Designing a nanobody against a cyclophilin-like domain

This site on a cyclophilin-like domain-containing protein mixes tyrosine rings and aliphatic side chains with amides and acidic groups. A binder has to cover greasy surface while giving the polar groups it buries new partners in place of water. All structures and binding outcomes here are computed rather than measured.

Target sequence: MKLTINGNEFQCTLENNDTAKALLDKLPLTITMNELNGNEKYYNFKERFPTKSQRMSKIYEGEIMLYQNNCLVLFYETFNSGYSYTKIGKISNTENLKAAVGSDDVTVTISK

Starting nanobody: EVQLVESGGGLVQAGGSLRLSCVASGIIVSKRALAWYRQPPGNERDWVATIKYGIAEYADSVKGRFTVSRDNAKNTLYLQMNSLEPEDTATYYCWDYGTDIWGQGTLVTVSS

Predicted structure:
């Protein structure tokens, strides 16, 4: 899976789970992801995904997760968390990820 | 400087309704994970509700009675409290996860 953000391409390794498979079935996507907290971007789908939520004590830059059953989250900082997510995948090389996503809402193209 | 200012508390009879407000400065409400907590007299602060990614979650004791919303133009978080019960008597606080900043609180007293 590949993310294209402001002309930068990021390769993603996916989890072997129903959530990641359900996301793959929706590709290609072009979505506007909303900024949150200076460390993550999110997008709320209208449809629901399969979930297997786990409490995360630490989030790593480049991780891609689902919040509840419809919220895709891209993390672009490493920080401690107390929230629960379903893992989807992670960006293999996060160099320039923070610069590419910027500090505001951002358009992300997701493709196979 | 981040500030959160709660208002809208007061005395209400059981079965009544109140709407609490949390006006924010120094942060943009739509870009934050925010929560409502309450502290009953002589007790610890209890979680009431969270809004993150535009998705509200509620403590079991308030589900179906309380609703979180936001007014982005006024930079304000709301808590609509319906079907109030004497056990809802507490000081209510809003909290910003990202800065760990609390408001001063607003007192809600529910009489039988």
């Amino acid at each position: 899976m590949k993310l294209t953000i402001n002309g930068n391409e990021f390769q993603c390794t996916l989890e072997n789970n129903d959530t990641a498979k359900a996301l793959l079935d929706k590709l290609p996507l072009t979505i506007t992801m909303n900024e949150l907290n200076g460390n993550e971007k999110y997008y709320n789908f209208k449809e629901r995904f399969p979930t297997k939520s786990q409490r995360m004590s630490k989030i790593y830059e480049g991780e891609i997760m689902l919040y509840q059953n419809n919220c895709l989250v891209l993390f672009y900082e490493t920080f401690n968390s107390g929230y629960s997510y379903t893992k989807i995948g992670k960006i293999s090389n996060t160099e320039n990820l923070k610069a590419a996503v910027g500090s505001d809402d951002v358009t992300v193209t997701i493709s196979k | 400087e981040v500030q959160l200012v709660e208002s809208g508390g007061g005395l209400v009879q059981a079965g009544g309704s109140l709407r609490l407000s949390c006006v924010a400065s120094g942060i943009i409400v739509s870009k934050r994970a925010l929560a409502w907590y309450r502290q009953p007299p002589g007790n610890e602060r209890d979680w009431v509700a969270t809004i993150k990614y535009g998705i509200a979650e509620y403590a079991d004791s308030v589900k179906g009675r309380f609703t979180v919303s936001r007014d982005n133009a006024k930079n304000t978080l709301y808590l609509q409290m319906n079907s109030l019960e004497p056990e809802d008597t507490a000081t209510y606080y809003c909290w910003d996860y990202g800065t760990d900043i609390w408001g001063q609180g607003t007192l809600v007293t529910v009489s039988s």

Numbering is sequential along each chain and follows no antibody scheme. Each variant alters the nanobody and is compared with the best design so far.

Variant 1 changes isoleucine 55 to threonine in CDR2, where the isoleucine rests against target Tyr67 and Gln68. Predicted affinity is about the same, and the starting design stays. The variant cannot be placed reliably on the target, so the contacts of this smaller, more polar residue are unknown.

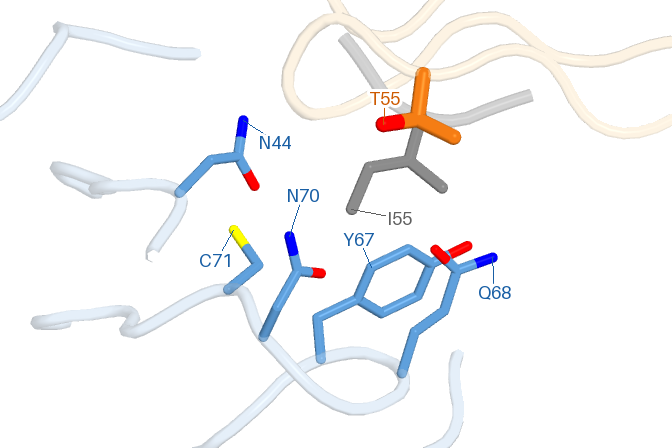
Isoleucine 55 to threonine near target Tyr67 and Gln68, with the old side chain gray, the new one orange and target residues blue. Throughout, dashed lines are the polar contacts of just the one model drawn; the text follows the consensus of the predictions, so the two can differ.

Variant 2 combines lysine 31 to arginine in CDR1 with isoleucine 55 to valine. The lysine forms a salt bridge with target Asp104 and a backbone-to-backbone hydrogen bond with target Asn37, while the isoleucine touches target Tyr67 and Gln68. Predicted binding is essentially unchanged, and neither substitution is kept. The pose is uncertain, but retaining both the positive charge and a branched nonpolar side chain may explain the tolerance.

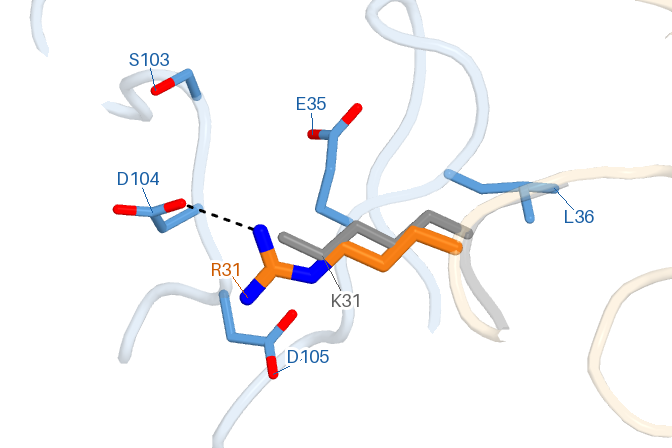
Lysine 31 to arginine, with target Glu35, Ser103, Asp104 and Asp105.

Variant 3 changes lysine 31 to isoleucine and arginine 32 to serine. The lysine pairs with target Asp104, and both residues contact target Asn37. The variant underperforms in silico and is dropped. It yields no dependable pose. Removing positive charge beside an acidic loop is a plausible cost, though neither substitution can be singled out.

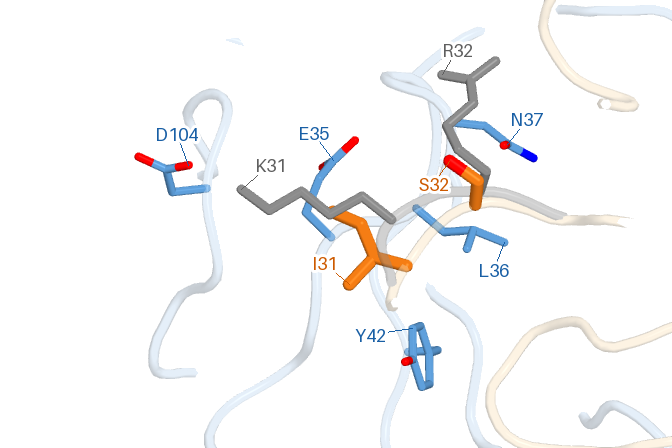
Lysine 31 to isoleucine and arginine 32 to serine, laid onto the earlier design's pose near target Glu35, Asn37 and Asp104.

Variant 4 changes serine 30 to arginine, at a CDR1 position with no consistent target contact. Predicted affinity is higher, making this the best design so far. The arginine forms a salt bridge with target Asp105, probably because it has the reach and charge that serine lacks.

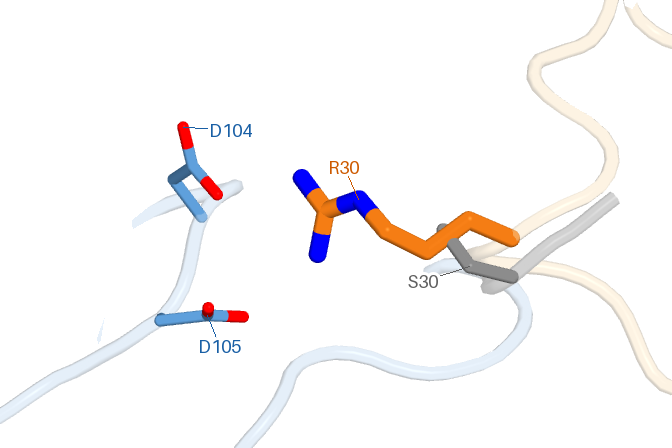
Serine 30 to arginine, with target Asp104 and Asp105.

Variant 5 changes glutamate 57 to aspartate in CDR2. The glutamate hydrogen-bonds to target Tyr67 and Gln68. The variant ranks about level, so glutamate stays. The shorter aspartate reaches only Tyr67, suggesting that the bond to Gln68 adds little here.

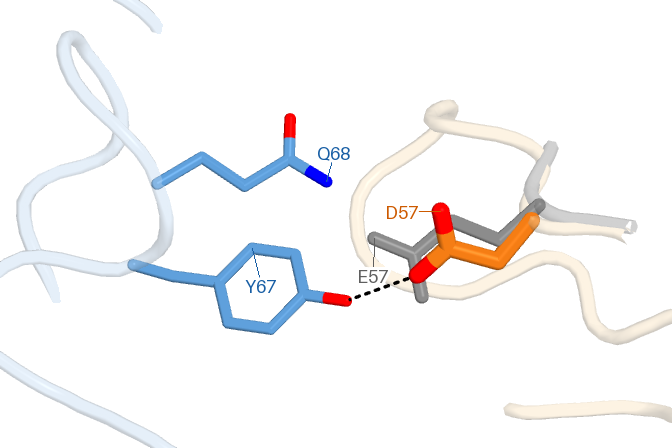
Glutamate 57 to aspartate, with target Tyr67 and Gln68.

Variant 6 pairs lysine 31 to tyrosine with glycine 54 to methionine in CDR2. The lysine contacts target Asn37 and Asp104, and the glycine only grazes target Tyr42. Predicted binding is much weaker, and both are discarded. With no trustworthy pose, the lost charge, the added bulk or both could be responsible.

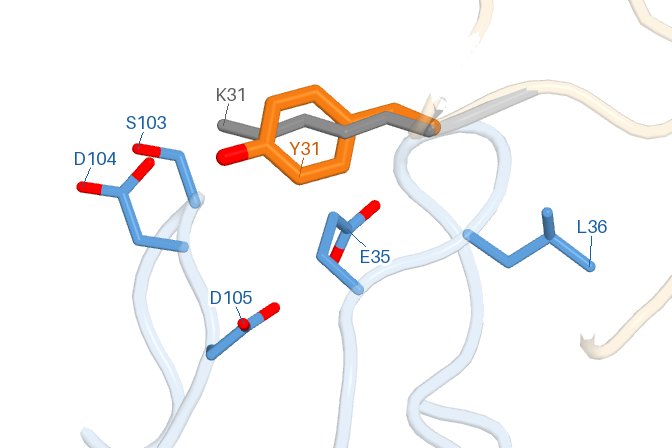
Lysine 31 to tyrosine, with target Glu35, Ser103, Asp104 and Asp105.

Variant 7 changes lysine 52 to isoleucine in CDR2. In the best design so far, the lysine lies against target Leu36 and Tyr83 and hydrogen-bonds to target Tyr85. The substitution is computed to be favorable and is carried forward. Isoleucine gives up the hydrogen bond, keeps the packing and also meets target Tyr67. A hydrocarbon side chain likely suits these neighbors better than a charge that is costly to strip of water.

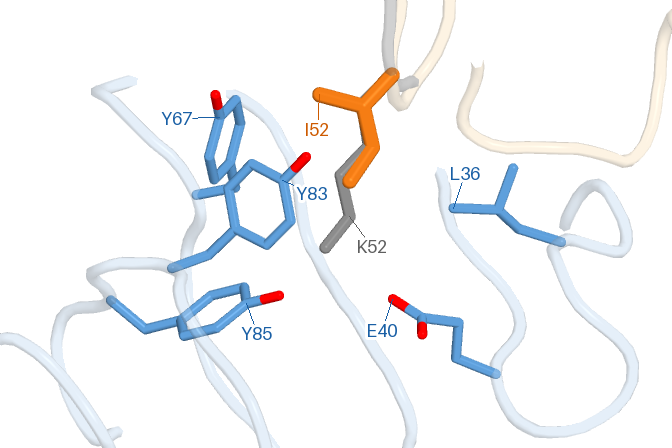
Lysine 52 to isoleucine, with target Leu36, Tyr67, Tyr83 and Tyr85.

Variant 8 changes tyrosine 53 to phenylalanine. This CDR2 tyrosine nestles among target Leu36, Glu40, Tyr42, Tyr67, Cys71, Val73 and Tyr85. It hydrogen-bonds to Glu40 and Tyr85, and has a backbone hydrogen bond with target Asn44. Predicted affinity is lower, so tyrosine stays. Phenylalanine preserves the packing and the backbone bond but loses the bonds to Glu40 and Tyr85, which points to the hydroxyl as the missing piece.

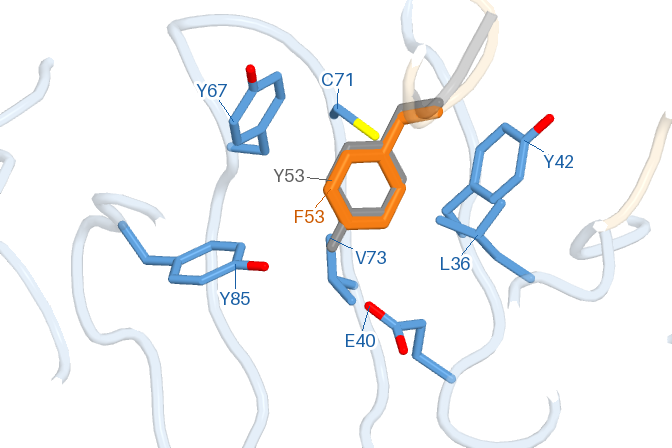
Tyrosine 53 to phenylalanine, among target Leu36, Glu40, Tyr42, Tyr67 and Tyr85.

Variant 9 combines glycine 54 to glutamate with tyrosine 97 to glycine in CDR3. The glycine brushes target Tyr42, while the tyrosine leans on target Tyr83 and hydrogen-bonds to the backbone of target Asn80 and Gly82. Predicted binding holds about steady, and the pair is not adopted. The new glutamate hydrogen-bonds to target Asn34 and Tyr42 and packs against the latter, while position 97 loses its contacts. A gain may offset a loss, or neither may matter much.

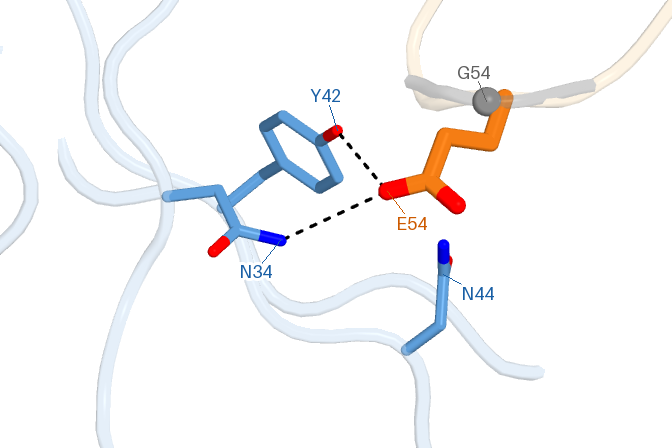
Glycine 54 to glutamate, with target Asn34, Tyr42 and Asn44.

Variant 10 changes arginine 32 to asparagine and glycine 54 to asparagine. The arginine packs against target Asn37, and the glycine skims target Tyr42. The variant ranks worse and is set aside. Binder Asn32 makes only glancing contact with target Leu36 and Asn37, as does binder Asn54 with target Tyr42 and Asn44. Lost packing or charge at 32 may be the cost, but position 54 could also contribute.

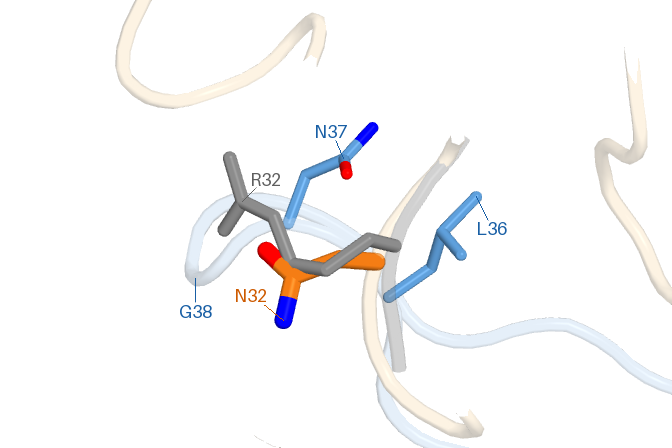
Arginine 32 to asparagine, with target Leu36, Asn37 and Gly38.

Variant 11 changes arginine 30 to proline. In the best design so far, the arginine forms salt bridges with target Asp104 and Asp105. The substitution is computed to be unfavorable, and arginine remains. Proline, like the original serine, makes no lasting contact. The lost charge pairing is the likely reason, although proline may also constrain the loop.

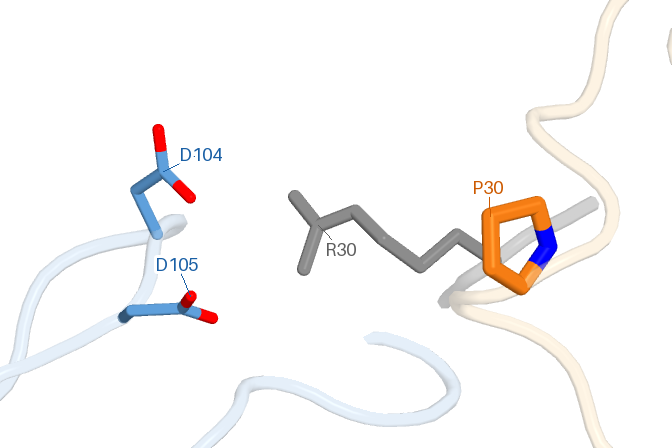
Arginine 30 to proline, with target Asp104 and Asp105.

Variant 12 pairs alanine 56 to leucine in CDR2 with threonine 99 to serine in CDR3. Neither original residue regularly touches the target. The variant outperforms in silico, and both substitutions are kept. The new residues make no steady contact either, so the contacts do not explain the gain.

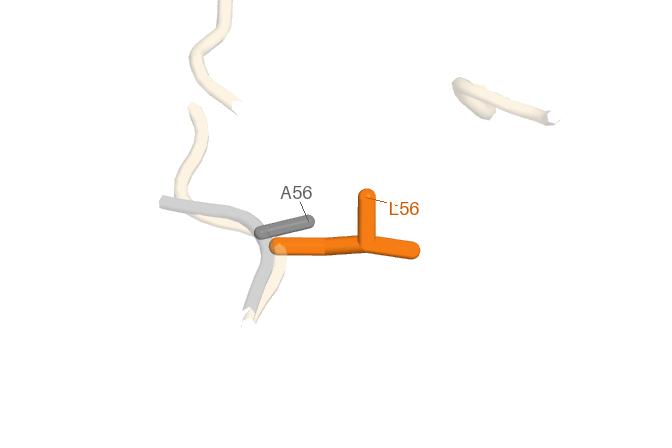
Alanine 56 to leucine, with no target residue close enough to draw.

Variant 13 changes tyrosine 53 to threonine, replacing the residue that sits in the pocket lined by target Leu36, Tyr42, Tyr67 and Val73 and hydrogen-bonds to target Glu40 and Tyr85. Predicted affinity is far lower, and the variant is dropped. No reliable pose emerges. Threonine has a hydroxyl, but is probably too short to fill the pocket or reach those polar partners.

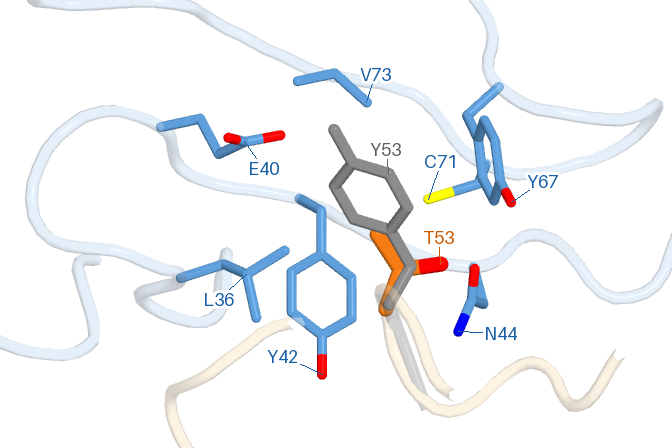
Tyrosine 53 to threonine, among target Leu36, Glu40, Tyr42, Tyr67 and Val73.

Variant 14 returns to tyrosine 53 to phenylalanine, now with leucine 56 and serine 99 present. The tyrosine has the same pocket contacts as before. Predicted binding is again weaker, and tyrosine is retained. The ring still packs, but the hydrogen bonds to target Glu40 and Tyr85 disappear. Alongside the larger loss with threonine, this suggests that both ring and hydroxyl contribute.

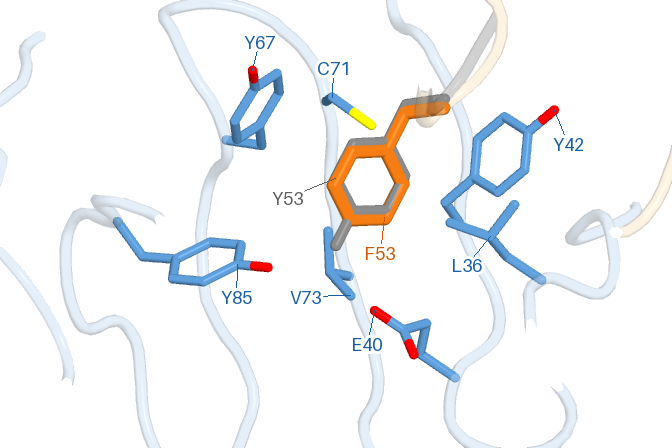
Tyrosine 53 to phenylalanine, among target Glu40, Tyr42, Cys71, Val73 and Tyr85.

Variant 15 combines glutamate 57 to tyrosine with glycine 98 to alanine in CDR3. The glutamate hydrogen-bonds to target Tyr67 and Gln68, and the glycine makes marginal contact with target Asn37. The variant ranks better and becomes the best design so far. The tyrosine keeps both bonding partners, and the alanine packs against Asn37. Binder Lys31 gains packing with target Asp104, while binder Ile52 loses target Leu36 and Tyr67, and binder Ile55 loses target Gln68. Shedding a negative charge near an acidic target or adding a well-placed methyl could help, but the two are not tested apart.

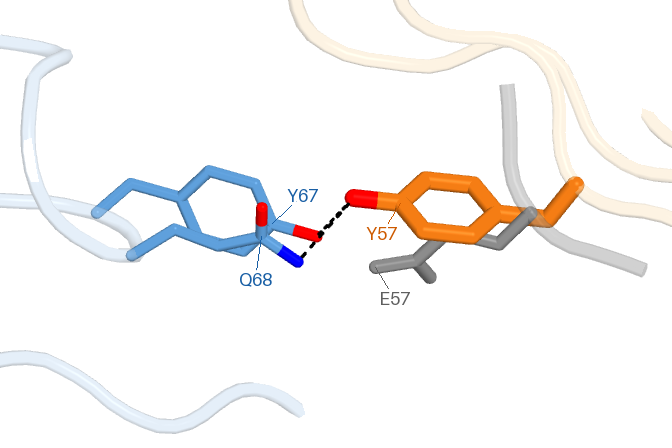
Glutamate 57 to tyrosine, with target Tyr67 and Gln68.

Variant 16 changes alanine 33 to leucine in CDR1, where the alanine's backbone hydrogen-bonds to target Asn37. The variant underperforms in silico, so alanine stays. Leucine keeps that bond and reaches target Tyr83, but binder Lys31 loses its packing with target Asp104, and binder Tyr97 its bond to the backbone of target Gly82. The extra bulk may push neighboring contacts out of place.

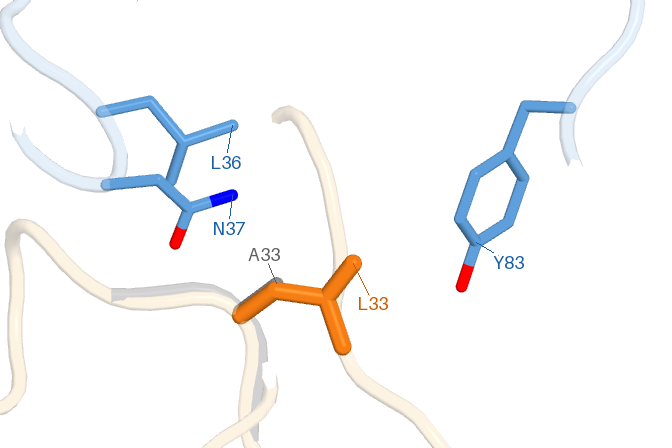
Alanine 33 to leucine, with target Leu36, Asn37 and Tyr83.

The best design overall is variant 15, which carries Arg30, Ile52, Leu56, Tyr57, Ala98 and Ser99. It ranks far better than the starting nanobody, and its interface is predicted with confidence.

Final nanobody: EVQLVESGGGLVQAGGSLRLSCVASGIIVRKRALAWYRQPPGNERDWVATIIYGILYYADSVKGRFTVSRDNAKNTLYLQMNSLEPEDTATYYCWDYASDIWGQGTLVTVSS

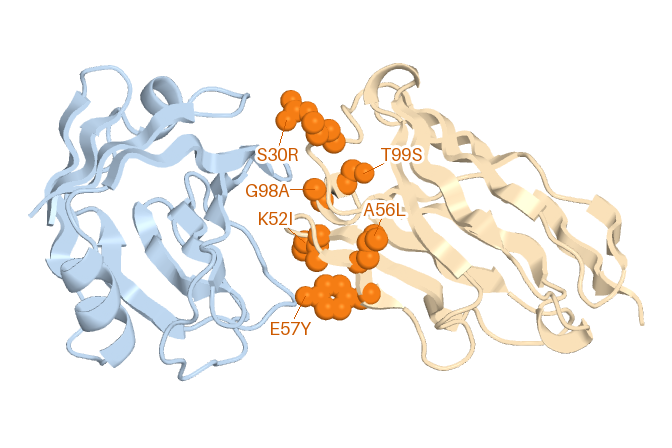
The whole final complex, with the target pale blue, the binder pale orange and side chains that differ from the start as orange spheres.

The predictions favor a tyrosine at binder position 53, its ring in the target's largely nonpolar pocket and its hydroxyl paired with target Glu40 and Tyr85. Next to it, they prefer isoleucine to lysine at 52, against target Tyr83. They also favor long, positively charged side chains facing target Asp104 and Asp105. The evidence is direct for binder Arg30 and weaker for Lys31 and Arg32, which are only changed alongside other residues.

Around target Asn37, the favored design makes backbone hydrogen bonds from binder positions 31 and 33 and packs a small alanine at 98. Binder Tyr57 hydrogen-bonds to target Tyr67 and Gln68, and binder Tyr97 covers target Tyr83, though the individual worth of each is unresolved. The predictions argue against losing the ring or hydroxyl at 53, removing positive charge from CDR1, or enlarging position 33 to leucine.